Client: The target is a NIPSNAP family protein from Deinococcus, possibly just one domain of it: MFYEFRRYTTRPGQRDAWVQVMQGEILPYQTAQGMTYVASFTDDTDPDTYYWIRRFDSEAQRQELYAAVYDTDTWHALLARHGHLLAAEPHVTRLVPTAHSPLL

The starting binder is a nanobody: QVQLQESGGGLVQAGGSLRLSCAVSGITVTKLYVYWYRQAPGKQRELVAIIRRSGSTDYADSAKGRFTISRDNTKNTVYLQMDNLKPEDTAVYYCNAHRGDFAYWGQGTQVTVSS

Here is the predicted structure of the unmutated complex.
């Protein structure tokens, strides 16, 4: 079991639009396919930075869910409509909770 | 940096053939979901063909039976073989790819089919 901590850089002025796309389209789609959404955040001082966290039970599950989400016409259409809001590829860090972390 | 570079477009007579190439740099092509799109003047961009990480493929109805998407892992390149071309196939063809929630696009290659 592990978390993906994801940091996105939006184009200037586009973070609010990206937040709306995440909340209204991407997160509902990904969770309907079985992905576990944990939390999302905007950066307090950098207006172009958005963070979110999802959880996987194993690497095998992550690969299965990645295929179910990303290798689809639905996902491709989402990127065609909204991908212009991002300025760069997101930075992804894989995390394992410490023994006393409240997220297990 | 991931980059996509299309080539192989040109002028061809109806009934002819072309092979488009999408050369991938910055990542192994087998880690990408790769698509061919096309856009004719004054029309919306439309999906033509898909090759998934597994190598499985899918096609728009307009391309079935005439177009073949393939991948050469040793050349890190995706191809679109286009046979029995029609004037309606005239468009700019784009390679598009992602490995998650960020899409990469090539600059496009022009295909012109004369009657």
């Amino acid at each position: 079991m592990f978390y993906e901590f994801r940091r996105y850089t939006t184009r200037p002025g586009q973070r609010d639009a990206w937040v709306q796309v995440m909340q209204g389209e991407i997160l509902p789609y990904q969770t309907a396919q079985g992905m576990t959404y944990v939390a999302s955040f905007t950066d307090d001082t950098d207006p172009d930075t958005y963070y979110w966290i999802r959880r996987f039970d194993s690497e095998a599950q992550r690969q299965e869910l990645y295929a179910a989400v990303y290798d689809t016409d639905t996902w491709h259409a989402l990127l065609a409509r909204h991908g212009h809001l991002l300025a760069a590829e997101p930075h992804v860090t894989r995390l394992v909770p410490t023994a006393h972390s409240p997220l297990l | 940096q991931v980059q996509l570079q299309e080539s192989g477009g040109g002028l061809v007579q109806a009934g002819g053939s072309l092979r488009l190439s999408c050369a991938v740099s910055g990542i192994t092509v087998t880690k990408l979901y790769v698509y061919w799109y096309r856009q004719a003047p004054g029309k919306q961009r439309e999906l033509v063909a898909i090759i998934r990480r597994s190598g499985s493929t899918d096609y728009a109805d307009s391309a079935k039976g005439r177009f073949t998407i393939s991948r050469d892992n040793t050349k890190n390149t995706v191809y679109l073989q286009m046979d029995n071309l029609k004037p309606e196939d005239t468009a700019v063809y784009y390679c598009n790819a992602h490995r998650g929630d960020f899409a990469y696009w090539g600059q496009g290659t022009q295909v012109t089919v004369s009657s």

Where do they meet?

Consultant: The target offers helical residues, including Tyr70, Trp75, His76 and Leu79, strand residues Arg6 and Tyr8, and loops around Asp71 and from Leu86 to Pro90. The nanobody meets them mainly with CDR1 and CDR3. Numbering runs sequentially along each chain, without an antibody scheme. Every structure and outcome here is a computed prediction, and none is a laboratory measurement.

Client: In the binder's CDR3, Phe102 lies against the target's loop from Leu86 to Pro90. What does Phe102Leu do?

Consultant: It is predicted to be deleterious, and the variant has no reliable pose. Leucine is still hydrophobic, but it probably cannot cover the loop as a flat ring does.

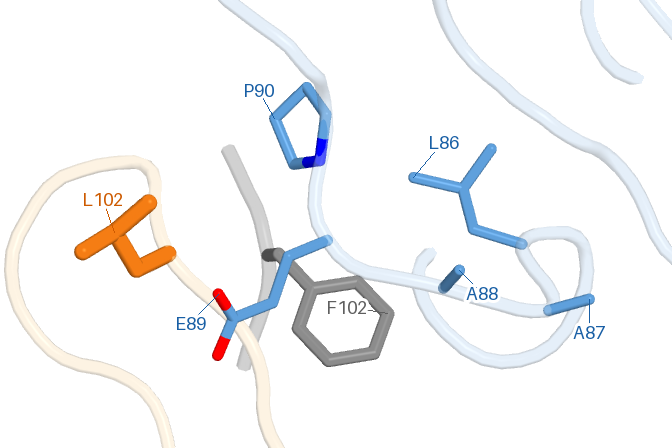
Phe102Leu beside target Leu86 to Pro90, with the old side chain gray, the new one orange and the target's residues blue. Throughout, dashed lines are the polar contacts of just the one model drawn; a bond that most other predictions lack is treated as absent in the text.

Client: Arg52 in CDR2 only grazes target Asp71. How does Arg52Gln fare?

Consultant: The prediction is deleterious, with the binder's placement uncertain. So faint a contact explains little, though a positive charge may help near this acidic part of the target.

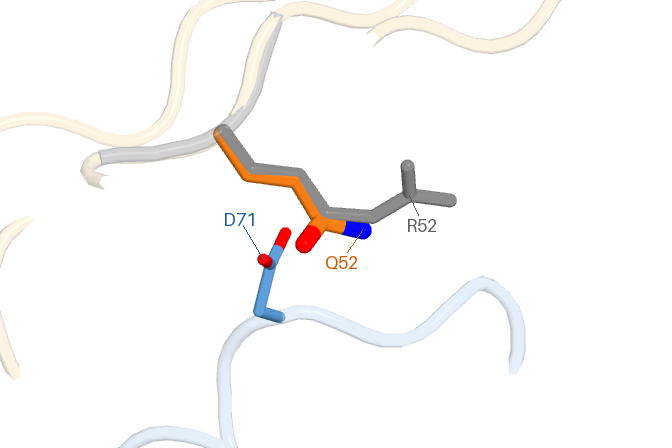
Arg52Gln near target Asp71, with the variant laid onto the earlier design's pose.

Client: What about Asp101Leu? This CDR3 aspartate forms a salt bridge with target Arg6, hydrogen bonds to Tyr8, and rests against Tyr8 and Trp75.

Consultant: That is predicted to be deleterious, and no dependable pose emerges. Leucine is of similar size but can make neither polar interaction, which likely accounts for the loss.

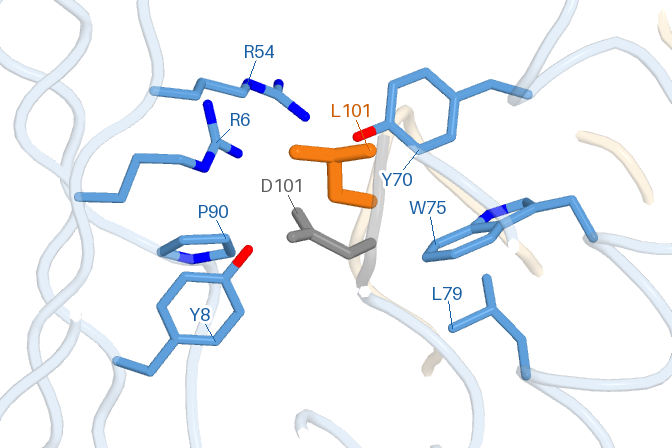
Asp101Leu among target residues including Arg6, Tyr8 and Trp75.

Client: Tyr33 in CDR1 leans on target Tyr70 and Asp71, while Tyr104 in CDR3 hydrogen bonds to target Glu89. What happens with Tyr33Asp + Tyr104Phe?

Consultant: Together they are predicted to be deleterious, leaving the pose unresolved. Aspartate could repel target Asp71, and phenylalanine lacks the hydroxyl for Glu89. Either or both could be responsible.

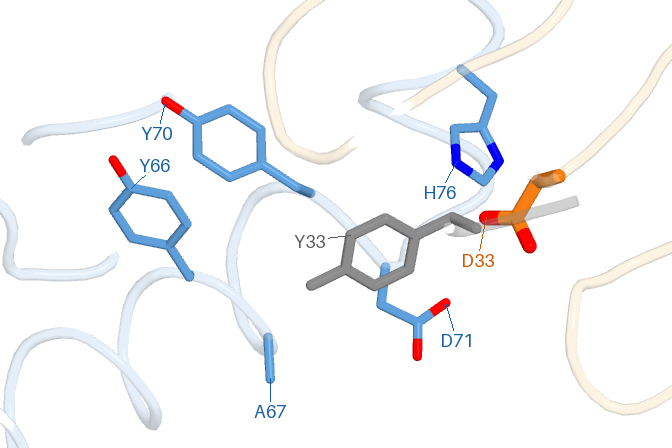
Tyr33Asp near target Tyr70, Asp71 and His76.

Client: And Tyr33Gln, replacing that same ring against target Tyr70 and Asp71?

Consultant: This edit is predicted to be beneficial and gives a new running best. Gln33 lies against target His76 and hydrogen bonds to it. That directional contact may locate CDR1 better than the tyrosine's packing does.

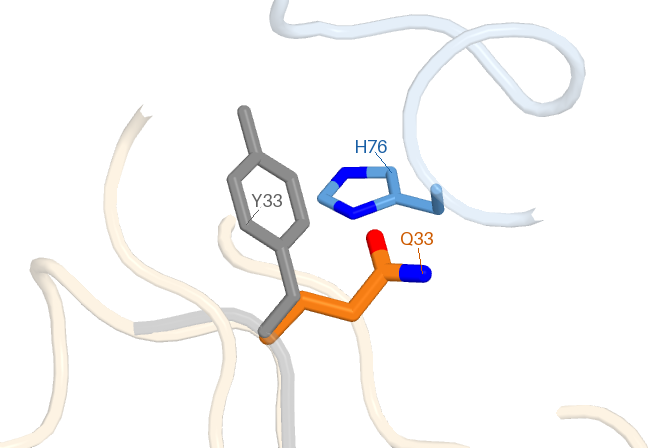
Tyr33Gln beside target His76, with the old binder laid onto the new pose.

Client: With Gln33 in place, Tyr35 in CDR1 just brushes target His76, and Asp101 still engages target Arg6, Tyr8 and Trp75. How about Tyr35Thr + Asp101Ile?

Consultant: The pair is predicted to be strongly deleterious, with no trustworthy pose. Losing the aspartate's polar contacts is a plausible cause, given Asp101Leu, but the threonine may contribute too.

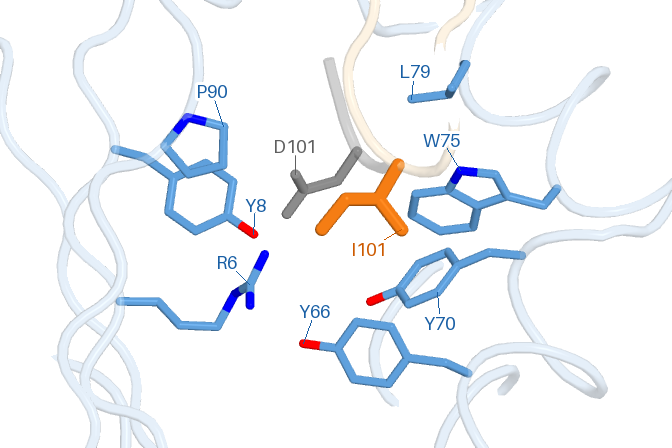
Asp101Ile among target residues including Arg6, Tyr8 and Trp75.

Client: Arg53 in CDR2 is marginally in contact with target Asp71, as is Arg99 in CDR3 with target Glu89. What comes of Arg53Ala + Arg99Lys?

Consultant: A deleterious result is predicted. Ala53 makes no lasting contact, while Lys99 lies against Glu89 and forms a salt bridge. The contacts don't explain the decline, and neither edit can be singled out.

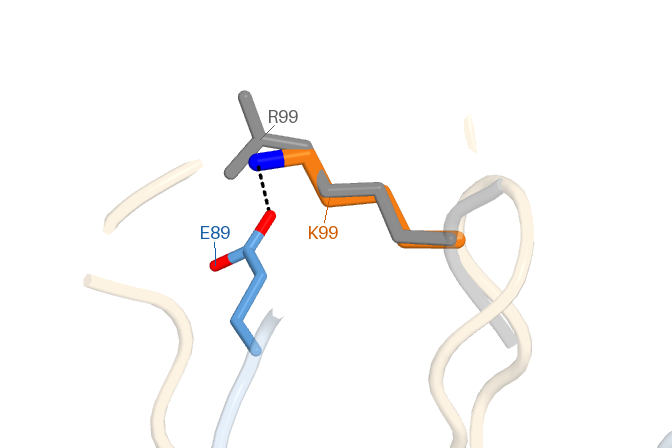
Arg99Lys beside target Glu89.

Client: Suppose Arg99, with its light touch on target Glu89, is changed alone, as Arg99Ile?

Consultant: That is predicted to be deleterious. Ile99 has no consistent contact with the target. Attraction to the glutamate may be lost, although the preceding variant suggests that a salt bridge here is no guarantee of a gain.

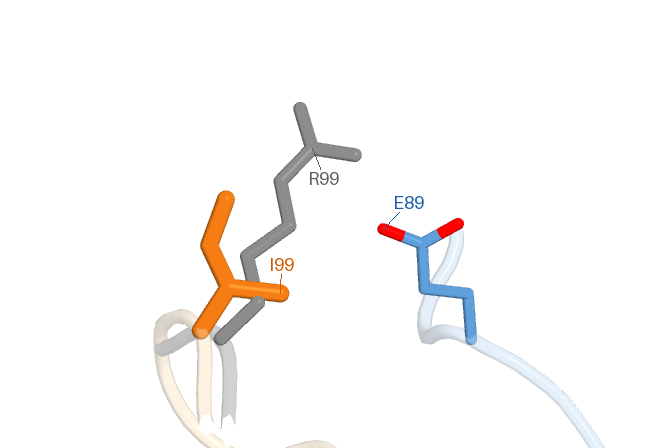
Arg99Ile near target Glu89.

Client: Back at Phe102, on the target's Leu86 to Pro90 loop, what does Phe102His give?

Consultant: It is predicted to be strongly deleterious, and the binder has no well-defined placement. Histidine is aromatic but smaller and more polar, probably a poor match for this largely nonpolar surface.

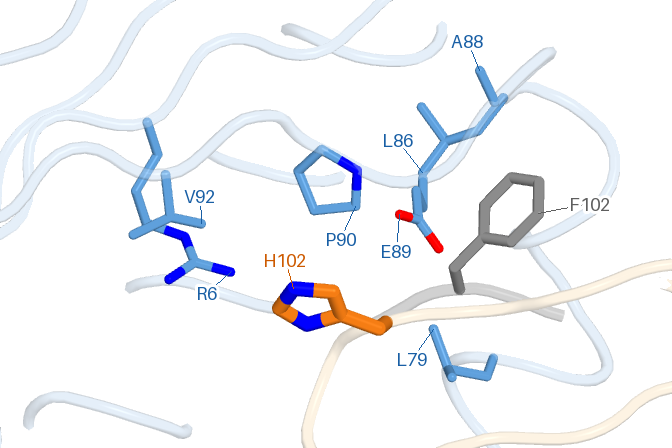
Phe102His near target Leu79, Leu86, Ala88, Glu89 and Pro90.

Client: Gln33 touches and hydrogen bonds to target His76. What is the effect of Gln33Leu?

Consultant: Strongly deleterious, according to the prediction, with no credible pose. Leucine keeps roughly the bulk but has no hydrogen-bonding group, which suggests that His76 favors a polar partner.

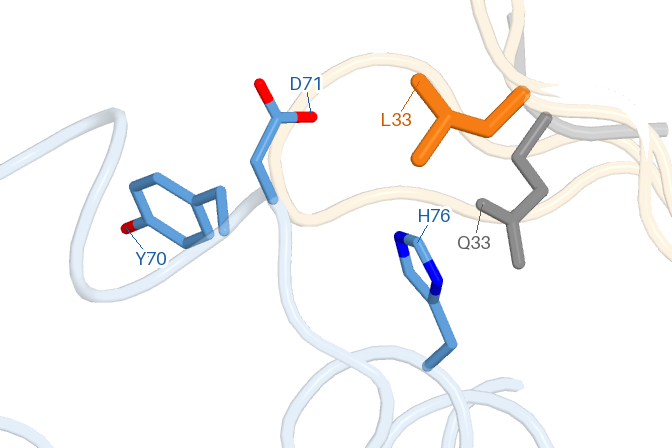
Gln33Leu near target Tyr70, Asp71 and His76.

Client: And if the glutamine against target His76 is replaced through Gln33Trp?

Consultant: This is predicted to be beneficial, so the running best now carries Trp33. It hydrogen bonds to target Asp71 and His76 and spreads across Asp71, Thr72, Asp73 and His76. The indole seems to combine polar contact with a broad packing face.

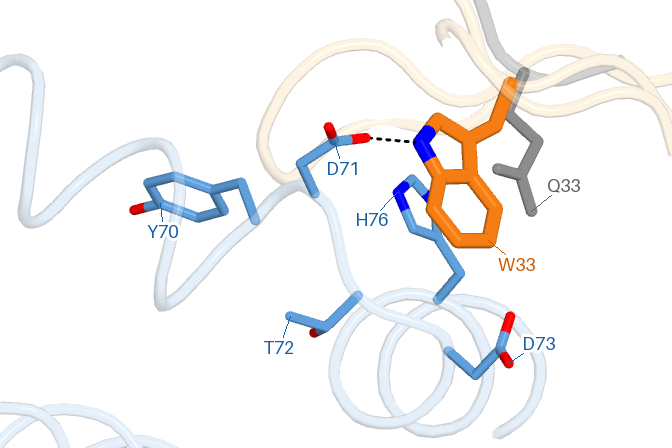
Gln33Trp beside target Tyr70, Asp71, Thr72, Asp73 and His76.

Client: Trp33 covers that patch, and His98 in CDR3 hydrogen bonds to target His76 while nestling against His76, Leu79 and Ala80. What about Trp33Arg + His98Ser?

Consultant: The combination is predicted to be strongly deleterious. Arg33 forms salt bridges with target Asp71 and Asp73 but leaves His76. Ser98 keeps a hydrogen bond to His76 without the packing. Binder Tyr35 and Arg53 gain contacts, while Asp101 and Phe102 lose some. The new charge pairs apparently cannot make up for the lost ring contacts, though the blame can't be divided between the edits.

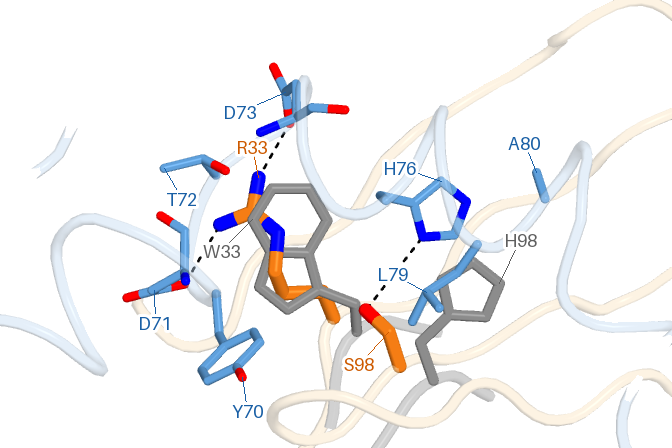
Trp33Arg + His98Ser beside target Tyr70 to Asp73, His76, Leu79 and Ala80.

Client: Gly100 in CDR3 makes a backbone hydrogen bond to target Trp75. How does Gly100Arg turn out?

Consultant: It is predicted to be beneficial and joins Trp33 in the running best. The backbone bond survives, and the new side chain lies against target Tyr66 and Tyr70. That packing presumably outweighs both the nearby like charge of target Arg62 and the loss of a salt bridge that binder Arg99 makes with Glu89 in the previous running best.

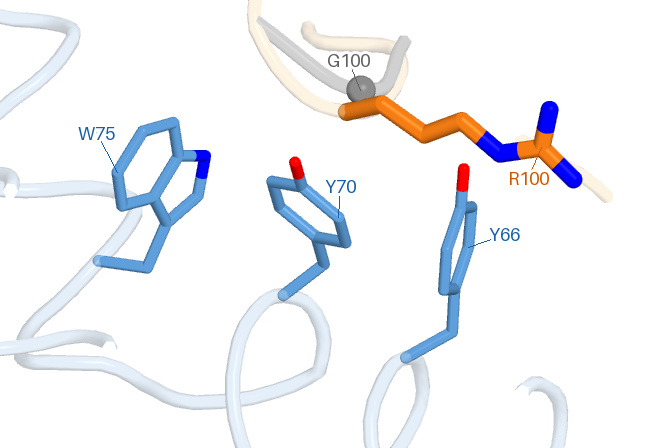
Gly100Arg beside target Tyr66, Tyr70 and Trp75.

Client: Phe102 still covers target Leu86 to Pro90. What does Phe102Tyr change?

Consultant: Little, as it is predicted to be neutral, and the running best keeps phenylalanine. Tyr102 touches the same residues. The six-membered ring likely does the work, with the hydroxyl simply tolerated.

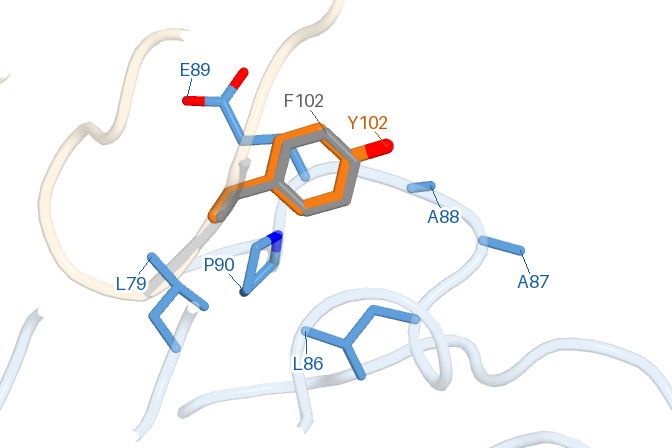
Phe102Tyr beside target Leu79 and Leu86 to Pro90.

Client: What about His98Tyr, where the histidine hydrogen bonds to target His76 and also touches Leu79 and Ala80?

Consultant: The prediction is strongly deleterious. Tyr98 bonds to the backbone of His76 and touches His76 and Leu79, but misses Ala80. Binder Trp33 loses its hydrogen bond to His76 and its contact with Asp73, and Arg52 loses a salt bridge to Asp73, despite new contacts from Tyr35 and Arg53. The larger ring may push its neighbors out of register.

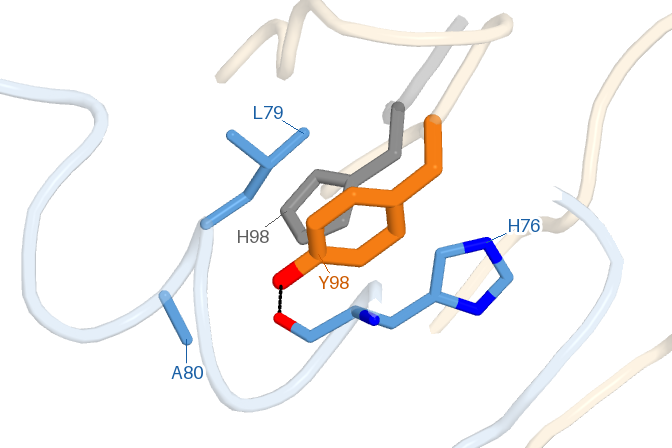
His98Tyr beside target His76, Leu79 and Ala80.

Client: How does Phe102Ile do in place of the ring on target Leu86 to Pro90?

Consultant: It is predicted to be strongly deleterious. Of that loop, Ile102 reaches only Glu89. A short, branched side chain seems unable to span the surface, in keeping with the leucine result.

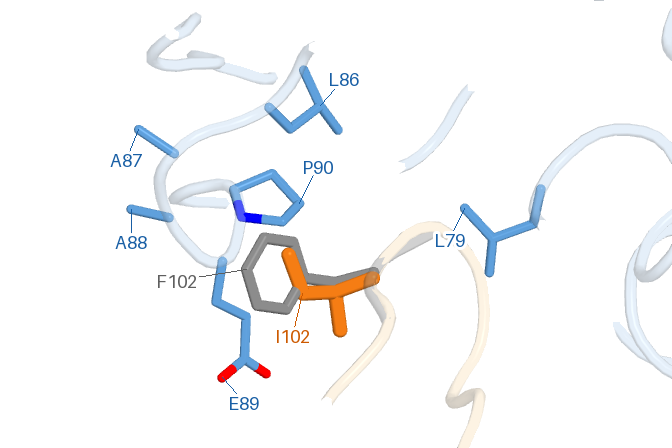
Phe102Ile beside target Leu79 and Leu86 to Pro90.

Client: And His98Met, at the histidine that bonds to target His76 and sits against Leu79 and Ala80?

Consultant: That one is predicted to be deleterious. Met98 preserves the packing but not the hydrogen bond. Binder Trp33 also loses its bond to His76, while Arg53 gains a salt bridge to Asp71. Filling the space appears insufficient without the polar contacts around His76.

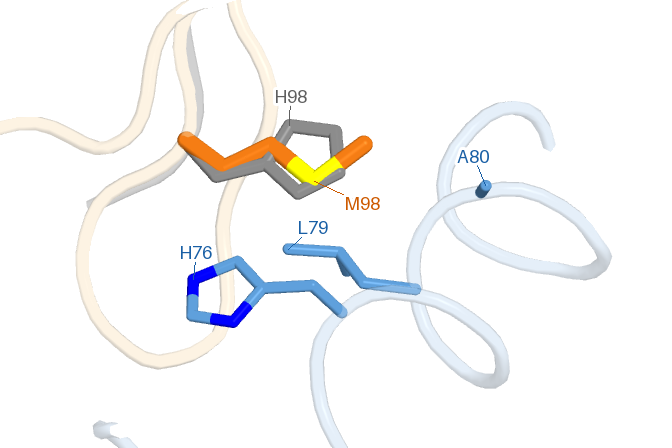
His98Met beside target His76, Leu79 and Ala80.

Client: Arg53 skims target Asp71, and Ala103 in CDR3 hardly reaches target Leu79. What follows from Arg53Ser + Ala103Gln?

Consultant: The pair is predicted to be beneficial, and both enter the running best. Ser53 remains at the fringe of Asp71, Gln103 settles against target Gly83, and binder Trp33 gives up its hydrogen bond to Asp71. The glutamine's longer reach could help, but neither edit is seen alone, so the credit stays with the pair.

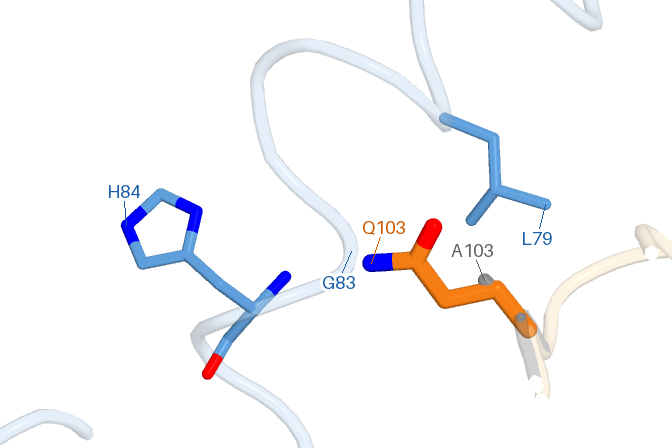
Ala103Gln near target Leu79, Gly83 and His84.

Client: Tyr104 rests on target Glu89 and hydrogen bonds to it. What does Tyr104Val do?

Consultant: It is predicted to be deleterious. Val104 has no persistent target contact, although binder Gln103 now also touches Leu79. Valine probably lacks both the reach and the hydrogen-bond donor that Glu89 favors.

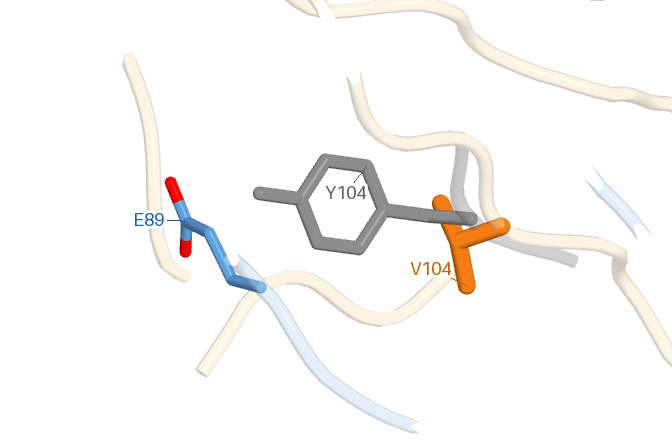
Tyr104Val near target Glu89.

Client: Which design is best overall?

Consultant: The one carrying Tyr33Trp + Arg53Ser + Gly100Arg + Ala103Gln. It is predicted to be far better than the start, with a confidently modelled interface.

Its sequence is: QVQLQESGGGLVQAGGSLRLSCAVSGITVTKLWVYWYRQAPGKQRELVAIIRSSGSTDYADSAKGRFTISRDNTKNTVYLQMDNLKPEDTAVYYCNAHRRDFQYWGQGTQVTVSS

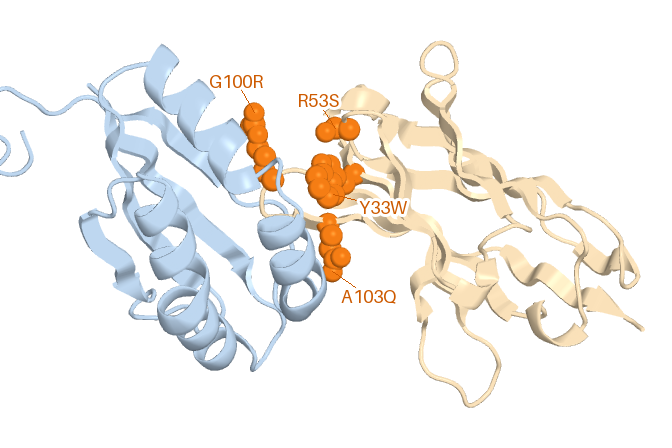
The whole final complex, with the target pale blue, the binder pale orange and the side chains that differ from the start as orange spheres.

Client: So what does this target want from a binder?

Consultant: The predictions favor an interface carried by CDR3. They favor aspartate at binder position 101 for target Arg6 and Tyr8, phenylalanine or tyrosine at 102 across Leu86 to Pro90, and tyrosine at 104 for Glu89. Arginine at 100 adds packing against target Tyr66 and Tyr70 while keeping the backbone bond to Trp75.

Around target His76, they favor side chains that both pack and hydrogen bond: histidine at binder position 98, and tryptophan, or less so glutamine, at 33. Binder Arg52, paired with target Asp73 in the final model, looks worth keeping, as does Arg99. Ser53 and Gln103 are supported only together.

They disfavor aliphatic replacements at 33, 99, 101, 102 and 104, histidine at 102, and methionine or tyrosine at 98. Extra salt bridges are a poor guide, since several variants gain them and are still predicted to be deleterious.